Scientist: The target is a glycosyltransferase 2-like domain-containing protein from Vibrio, and the binder is an 89-residue minibinder.

Target sequence: MKEILDDVVVALFTYNQDKYTKESILSIFNQTVWPRKLMIFDDGSSDCTEDVIKDTLKDKPIGLDVEVEISLKNSGLATQINKLRGKFSQTLIITQHCDDIAVPTRIEEQYRVWKSEQKPTLILSQFDYIDEDSNFVSP

Starting design: GRYSDEEDRRYRRGLSRGPRPVTPEELKRIFEKAPRLHVDLPPSSEITAEQLRKILEIIEEHMKKFGPSYYAKRLYLEFLGRLREVESQ

Backbone model:
């Protein structure tokens, strides 16, 4: 059974990305460890993004807690981030956008830094570009 | 290899490698030297309004020096949203 980290949440923000949202969600399903909760915030998408979320969640692994909030209309990223308001304390909040793909160890690596380094409030890492076939475009 | 706003919009992000703790002071030094912000920088729930204001200033200074790139603008909005969250008690 996959380890669940009680003090980690992942917040995924979606808006009008029906082409990419499935892979982004699957990259969280495929992490080496799981958050206490995956929260998906859709900012009132007008394309098929909501349907993509629903279809992808049919494959949700048993044991992963997923919540979805669909807004009625677009309000902007800053407003969507504000929905994390007051919900968590002493928690690593990992944010992801619907066109991001998380490497399999992202949560585990971030958590190790957060737990072993006096729980820093900021954790810095580097991203790489990925192409349309989900391959890294290395420098 | 060149990095531009066109490439930022063309490619998706693969998040991410080499996580380490950082302070706002260290972040300022890093951002001053990096024309492109190819970073993943999630805050914990314990981040303070003071830290958030400093980070927003650092991103603003970066955008003034190097131009408001796609990912710099997106990072700014993420931290602006967090600041509004922390302040709207």
């Amino acid at each position: 059974m996959k380890e669940i980290l009680d003090d980690v949440v992942v917040a995924l923000f979606t808006y009008n990305q029906d082409k990419y949202t499935k892979e982004s969600i699957l990259s969280i399903f495929n992490q080496t460890v799981w958050p206490r909760k995956l929260m998906i915030f859709d900012d009132g998408s007008s394309d098929c993004t909501e349907d993509v979320i629903k279809d992808t969640l049919k494959d949700k692994p048993i044991g992963l807690d997923v919540e979805v909030e669909i807004s009625l209309k677009n309000s902007g990223l800053a407003t969507q981030i504000n929905k994390l308001r007051g919900k968590f304390s002493q928690t690593l909040i990992i944010t992801q956008h619907c066109d991001d793909i998380a490497v399999p160890t992202r949560i585990e690596e971030q958590y190790r830094v957060w737990k072993s380094e006096q729980k820093p409030t900021l954790i810095l890492s580097q991203f790489d570009y990925i192409d349309e076939d989900s391959n890294f475009v290395s420098p | 290899g060149r990095y531009s706003d066109e490439e930022d919009r063309r490619y998706r992000r693969g998040l991410s490698r080499g996580p380490r703790p950082v302070t706002p002071e260290e972040l300022k030094r890093i951002f001053e030297k990096a024309p492109r912000l190819h970073v993943d920088l999630p805050p914990s729930s314990e981040i303070t309004a003071e830290q958030l204001r400093k980070i927003l200033e650092i991103i603003e200074e970066h955008m003034k020096k190097f131009g408001p790139s796609y990912y710099a603008k997106r990072l700014y909005l993420e931290f602006l949203g967090r600041l509004r969250e922390v302040e709207s008690q």

How does the design sit on the target?

Colleague: All structures and binding outcomes here come from computation, not measurement. Binder residues 12 to 22 stretch across the target, making backbone hydrogen bonds with its 122–130 segment and with its I101 and V103. A second binder stretch, 38 to 46, follows target residues 121–129 and reaches the loop around target Q90. The binder's fourth helix lies against target L77, I81 and H97. Each step mutates the parent sequence, meaning the best binder so far.

Scientist: What does H38R do?

Colleague: It leaves predicted binding about the same, so it is not kept. In this binder loop, histidine packs against target F127 and Y129 and hydrogen-bonds to the latter. Arginine retains the backbone bond to target F127 but trades the rest for a salt bridge with target D128, apparently an even exchange.

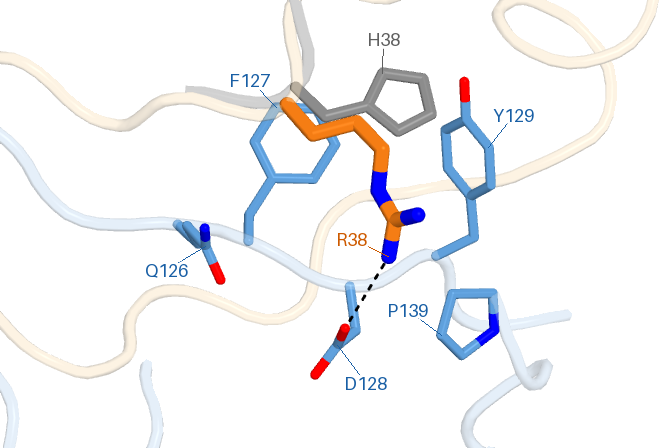
H38R near target F127, D128 and Y129, with the old side chain gray, the new one orange and target residues blue. In every panel, a dashed line is a polar contact in that particular model; the text goes by what most predictions agree on, which may be fewer bonds.

Scientist: And E85L, in the fourth helix?

Colleague: It is level by the score, and the parent sequence stands. Leucine rests against target N82, L84 and R85 as glutamate does, but cannot hydrogen-bond through its side chain to the target R85 backbone. That bond seems dispensable.

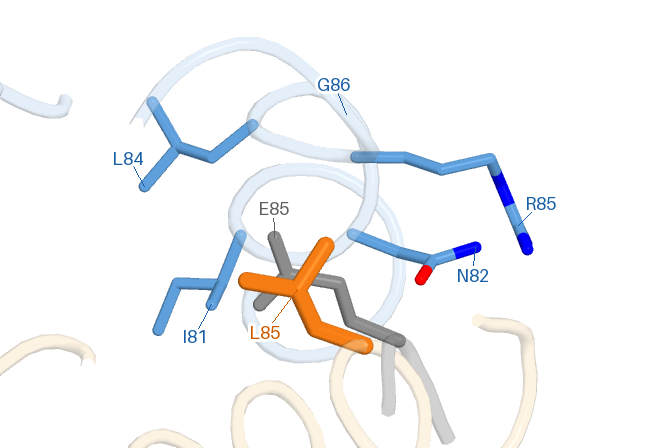
E85L beside target N82, L84 and R85.

Scientist: How does the loop mutation P21W fare?

Colleague: It is predicted to bind far more weakly. Proline sits against target V113 and P120. Tryptophan reaches further, including to target W114 and I123, but binder H38 and S44 lose their backbone bonds to the target. The bulky ring may displace the second stretch.

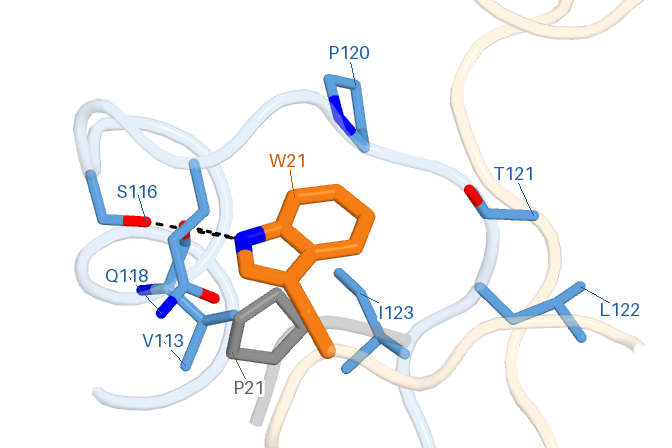
P21W among target V113, Q118, P120 and I123.

Scientist: What about V22L, next door?

Colleague: That is far inferior by the score. Valine makes a backbone bond to target L122 and packs against target L122 and L124. With leucine the model cannot place the binder reliably, so there are no contacts to explain the drop.

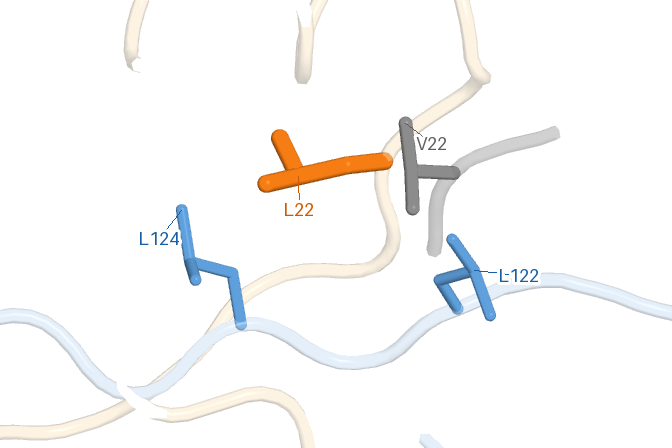
V22L with target L122 and L124.

Scientist: What comes of G18D/P24V?

Colleague: The pair is predicted to bind more tightly and becomes the parent sequence. Loop position 18 only grazes target E109, L124 and S125, with aspartate adding Q126. In the second helix, valine brushes target L122, whereas proline has no consistent contact. Binder E78 also gains packing against target I81. These light contacts don't clearly explain the gain, and neither mutation can be credited alone.

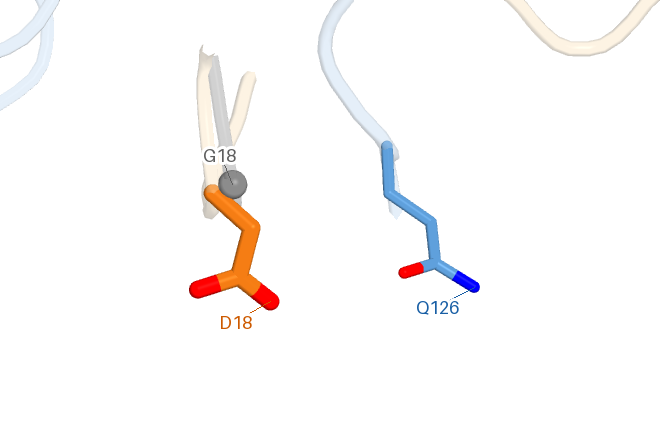
G18D beside target Q126.

Scientist: And L41H/E78D on that parent sequence?

Colleague: It is inferior by the score and is dropped. In the second strand, leucine packs against target L122 and L124, while the more polar histidine leaves both. In the fourth helix, the shorter aspartate keeps target I81 and H97 but loses T95. Either loss could be responsible.

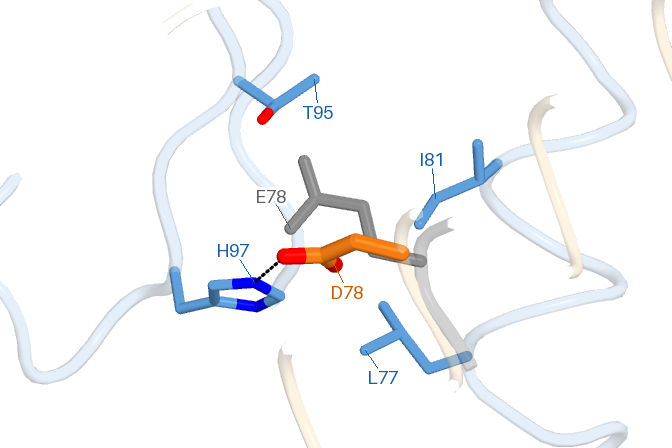
E78D near target I81, T95 and H97.

Scientist: What happens with G14V/Q51I?

Colleague: Predicted binding is essentially unchanged, so neither is kept. Valine preserves the first strand's backbone bond to target D128 and adds packing against target I130 and F136. Isoleucine, in the third helix, gives up a hydrogen bond to target T121. The effects may cancel, or both may be small.

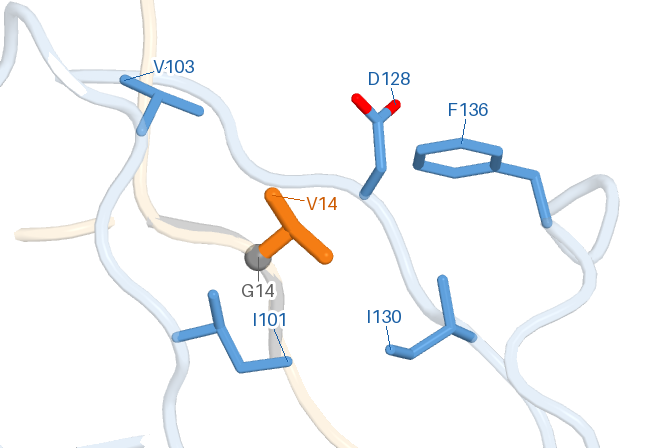
G14V beside target D128, I130 and F136.

Scientist: How about S16A/E46G, both in loops?

Colleague: They tie with the parent sequence, which stays. Serine's packing against target F127 goes, as do glutamate's packing and hydrogen bond with target Q90. The smaller replacements only skim the surface, suggesting that those contacts contribute little.

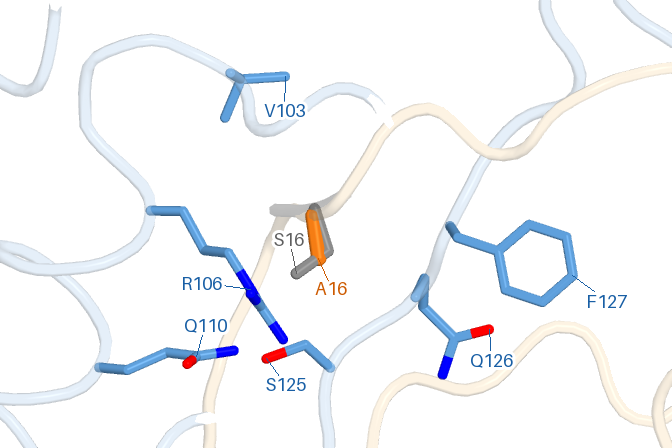
S16A near target R106, Q110 and F127.

Scientist: And S44A/S45V?

Colleague: The score hardly moves, and the serines stay. In the parent sequence they hydrogen-bond this loop to the backbone of target T121, Q90 and T91. Alanine and valine instead pack against target T121 and I93, so nonpolar contact may compensate.

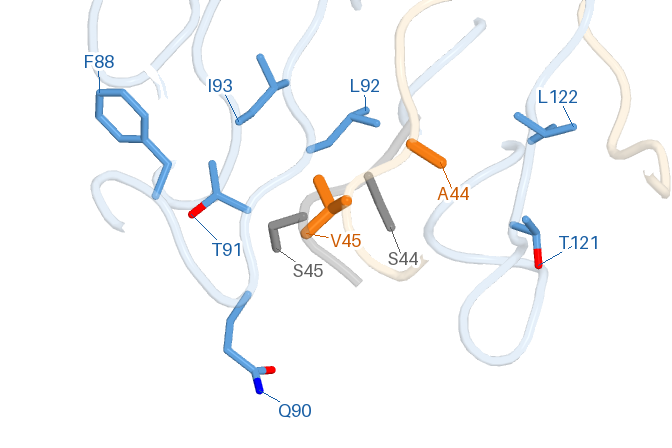
S44A/S45V with target Q90, T91, I93 and T121.

Scientist: What does E46D give?

Colleague: It is predicted to bind about as tightly and is not adopted. Aspartate keeps the charge but is shorter, losing the hydrogen bond to target Q90 and merely brushing that residue. As with glycine here, the bond looks optional.

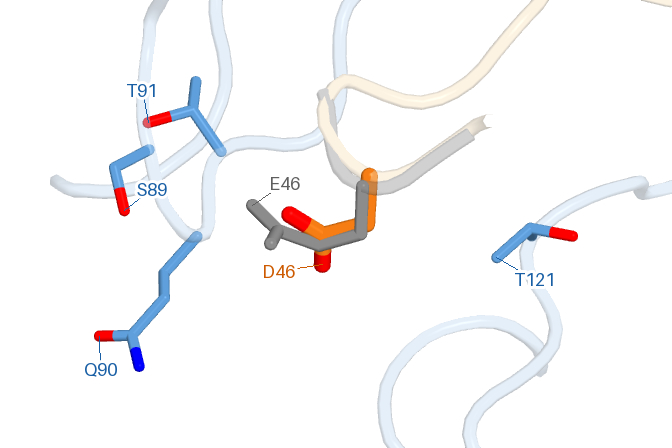
E46D near target Q90 and T121.

Scientist: What about G81F, in the fourth helix?

Colleague: Much weaker binding is predicted. Glycine lies lightly against target A78, I81 and N82, and phenylalanine gains no real packing there. Elsewhere, binder H38 loses its hydrogen bond to target Y129, and binder D40 its packing against target S125. Perhaps the ring lacks room between the helices and shifts the binder.

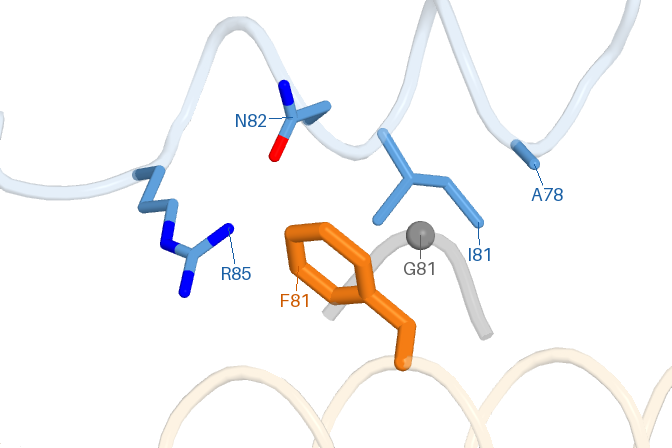
G81F facing target A78, I81 and N82.

Scientist: How does R12L/L41Y turn out?

Colleague: By the score, it is inferior. In the first strand, leucine keeps arginine's packing and its backbone bond to target I130, but loses the salt bridge to target E23 and hydrogen bonds to target D131 and S134. Tyrosine at 41, like histidine, abandons target L122 and L124. The step cannot separate these costs.

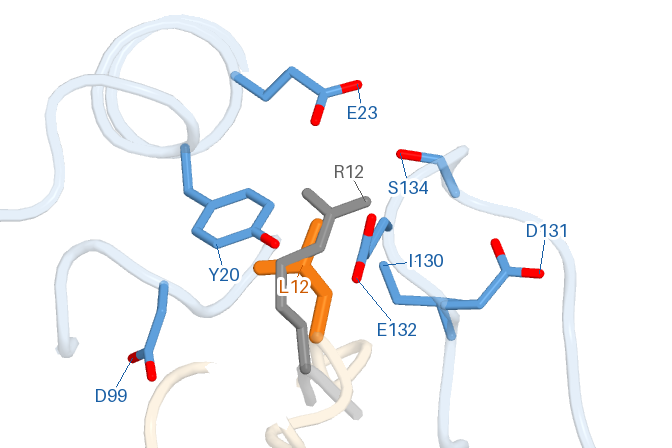
R12L among target Y20, E23, I130 and S134.

Scientist: And S45T alone?

Colleague: It comes out even, leaving the parent sequence in place. Threonine has a hydroxyl too, yet it loses serine's bonds to target Q90 and T91 and makes only glancing contact. As with valine, this loop seems to tolerate their loss.

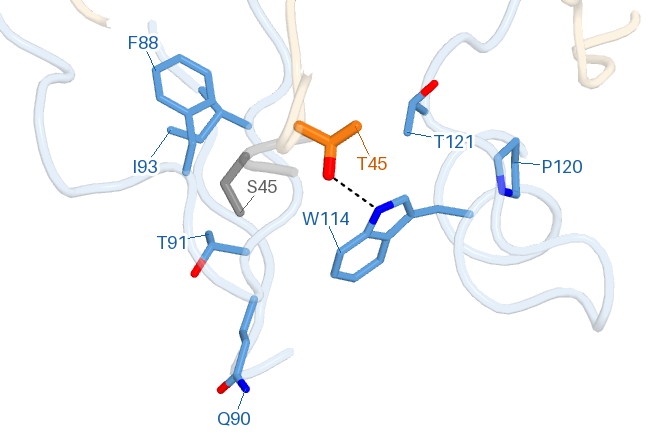
S45T near target F88, Q90 and T91.

Scientist: What is the result of P21L/E46S?

Colleague: This pair is predicted to bind more weakly. Leucine still meets target V113 and P120, exchanging Q118 for E117. Serine lets go of target Q90, and binder S45 loses bonds to target Q90 and T91. Since position 46 tolerates other changes and P21W also does poorly, losing proline is the likelier cause, though it is not isolated here.

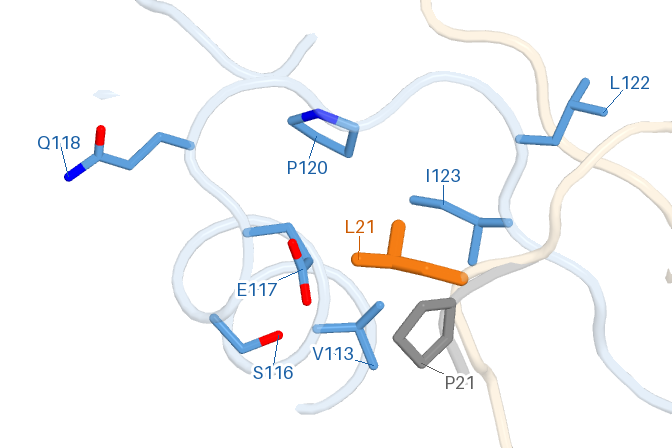
P21L beside target V113, E117 and P120.

Scientist: What about P42V, in the second strand?

Colleague: It is superior by the score and joins the parent sequence. Both residues pack against target I94, but valine gives up target Q110 and forms a backbone hydrogen bond with target I123. Proline has no backbone NH to donate, so the gain plausibly comes from extended strand pairing, which valine's branched shape also suits.

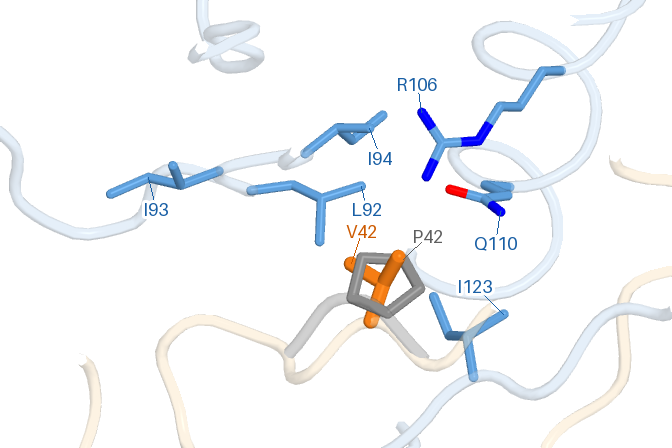
P42V with target I94, Q110 and I123.

Scientist: What does H38R do in this background?

Colleague: Here it is predicted to bind more tightly, and it is carried forward. Histidine in this parent sequence lacks the backbone bond to target F127. Arginine restores it and packs against target F127 and Y129, while binder D8 takes over hydrogen bonding to that tyrosine. The starting design already has the backbone bond, which may be why the same mutation is neutral there.

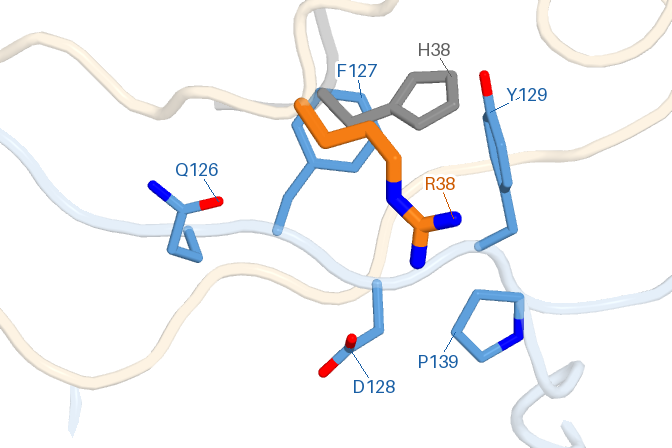
H38R alongside target F127, D128 and Y129.

Scientist: And L41M?

Colleague: There is no clear difference by the score, so leucine remains. Methionine, flexible and nonpolar, maintains the packing against target L122 and L124 that histidine and tyrosine lose. That fits a need for hydrophobic contact on this patch.

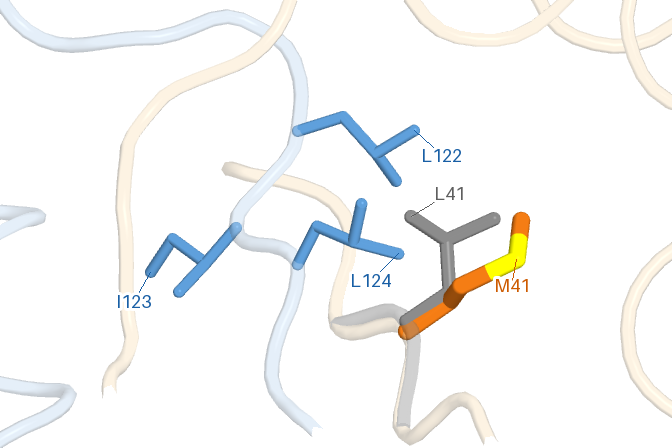
L41M against target L122 and L124.

Scientist: How does R13I fare, in the first strand?

Colleague: Predicted binding holds steady, and arginine stays. Isoleucine loses the salt bridge to target D100, keeps the backbone bond to target I101, and packs against target F127 and now Y129. Contact with those rings may offset the lost charge pair.

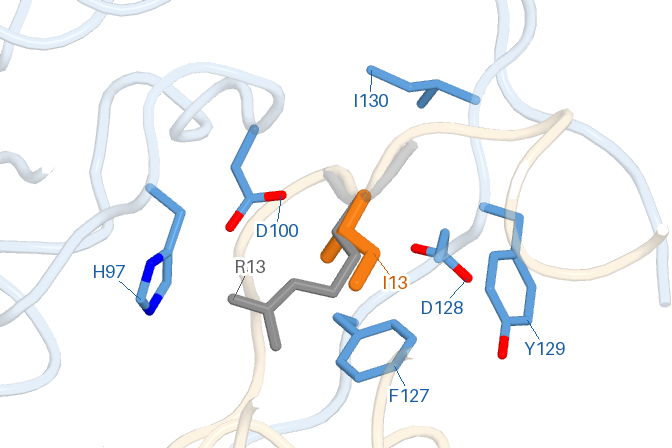
R13I near target D100, F127 and Y129.

Scientist: What about the loop mutation R20F?

Colleague: It is comparable by the score and is not kept. Both residues make the backbone bond to target L124. Phenylalanine adds packing on that leucine, but neighbouring contacts reshuffle, with binder R17 losing its backbone bond to target Q126, possibly cancelling any benefit.

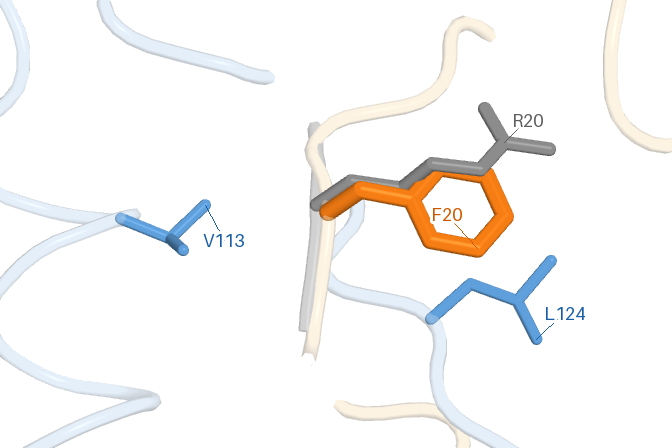
R20F with target V113 and L124.

Scientist: Which design is best overall?

Colleague: The one carrying G18D/P24V/H38R/P42V. It is far superior to the start by the score, and its interface is predicted with confidence.

Final design: GRYSDEEDRRYRRGLSRDPRPVTVEELKRIFEKAPRLRVDLVPSSEITAEQLRKILEIIEEHMKKFGPSYYAKRLYLEFLGRLREVESQ

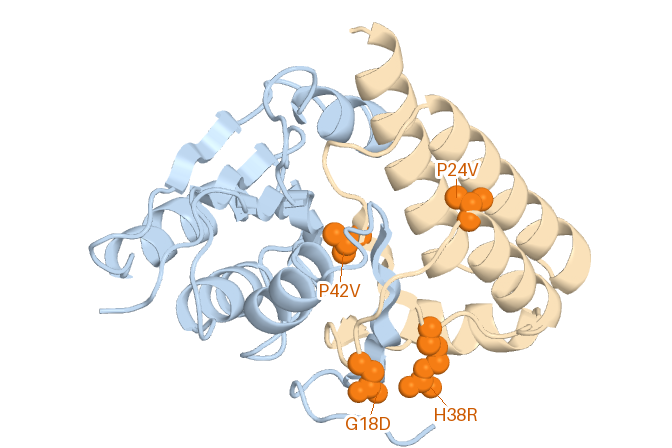
The final complex, with the target pale blue, the binder pale orange and the side chains changed by G18D/P24V/H38R/P42V as orange spheres.

Scientist: So what does this target want from a binder?

Colleague: The predictions favor backbone pairing along target residues 121–130, supplied by binder residues 12–22 and 38–44. On the binder, they prefer valine to proline at 42, probably for its free backbone NH, and arginine at 38 once the other retained mutations are present. Aspartate at 18 and valine at 24 are favored as a pair.

The hydrophobic patch of target L122 and L124 suits valine at binder position 22 and leucine or methionine at 41. Proline is the preferred residue tried at 21. Arginine at 12, which pairs with target E23, is prudent to keep, though its contribution is not isolated.

The predictions disfavor tryptophan at 21, leucine at 22 and phenylalanine at 81, and probably leucine at 21 and histidine or tyrosine at 41. Binder positions 13, 20, 44–46 and 85 tolerate the changes tried. Extra side-chain contact alone is no assurance of tighter predicted binding, especially when it comes at the expense of backbone pairing.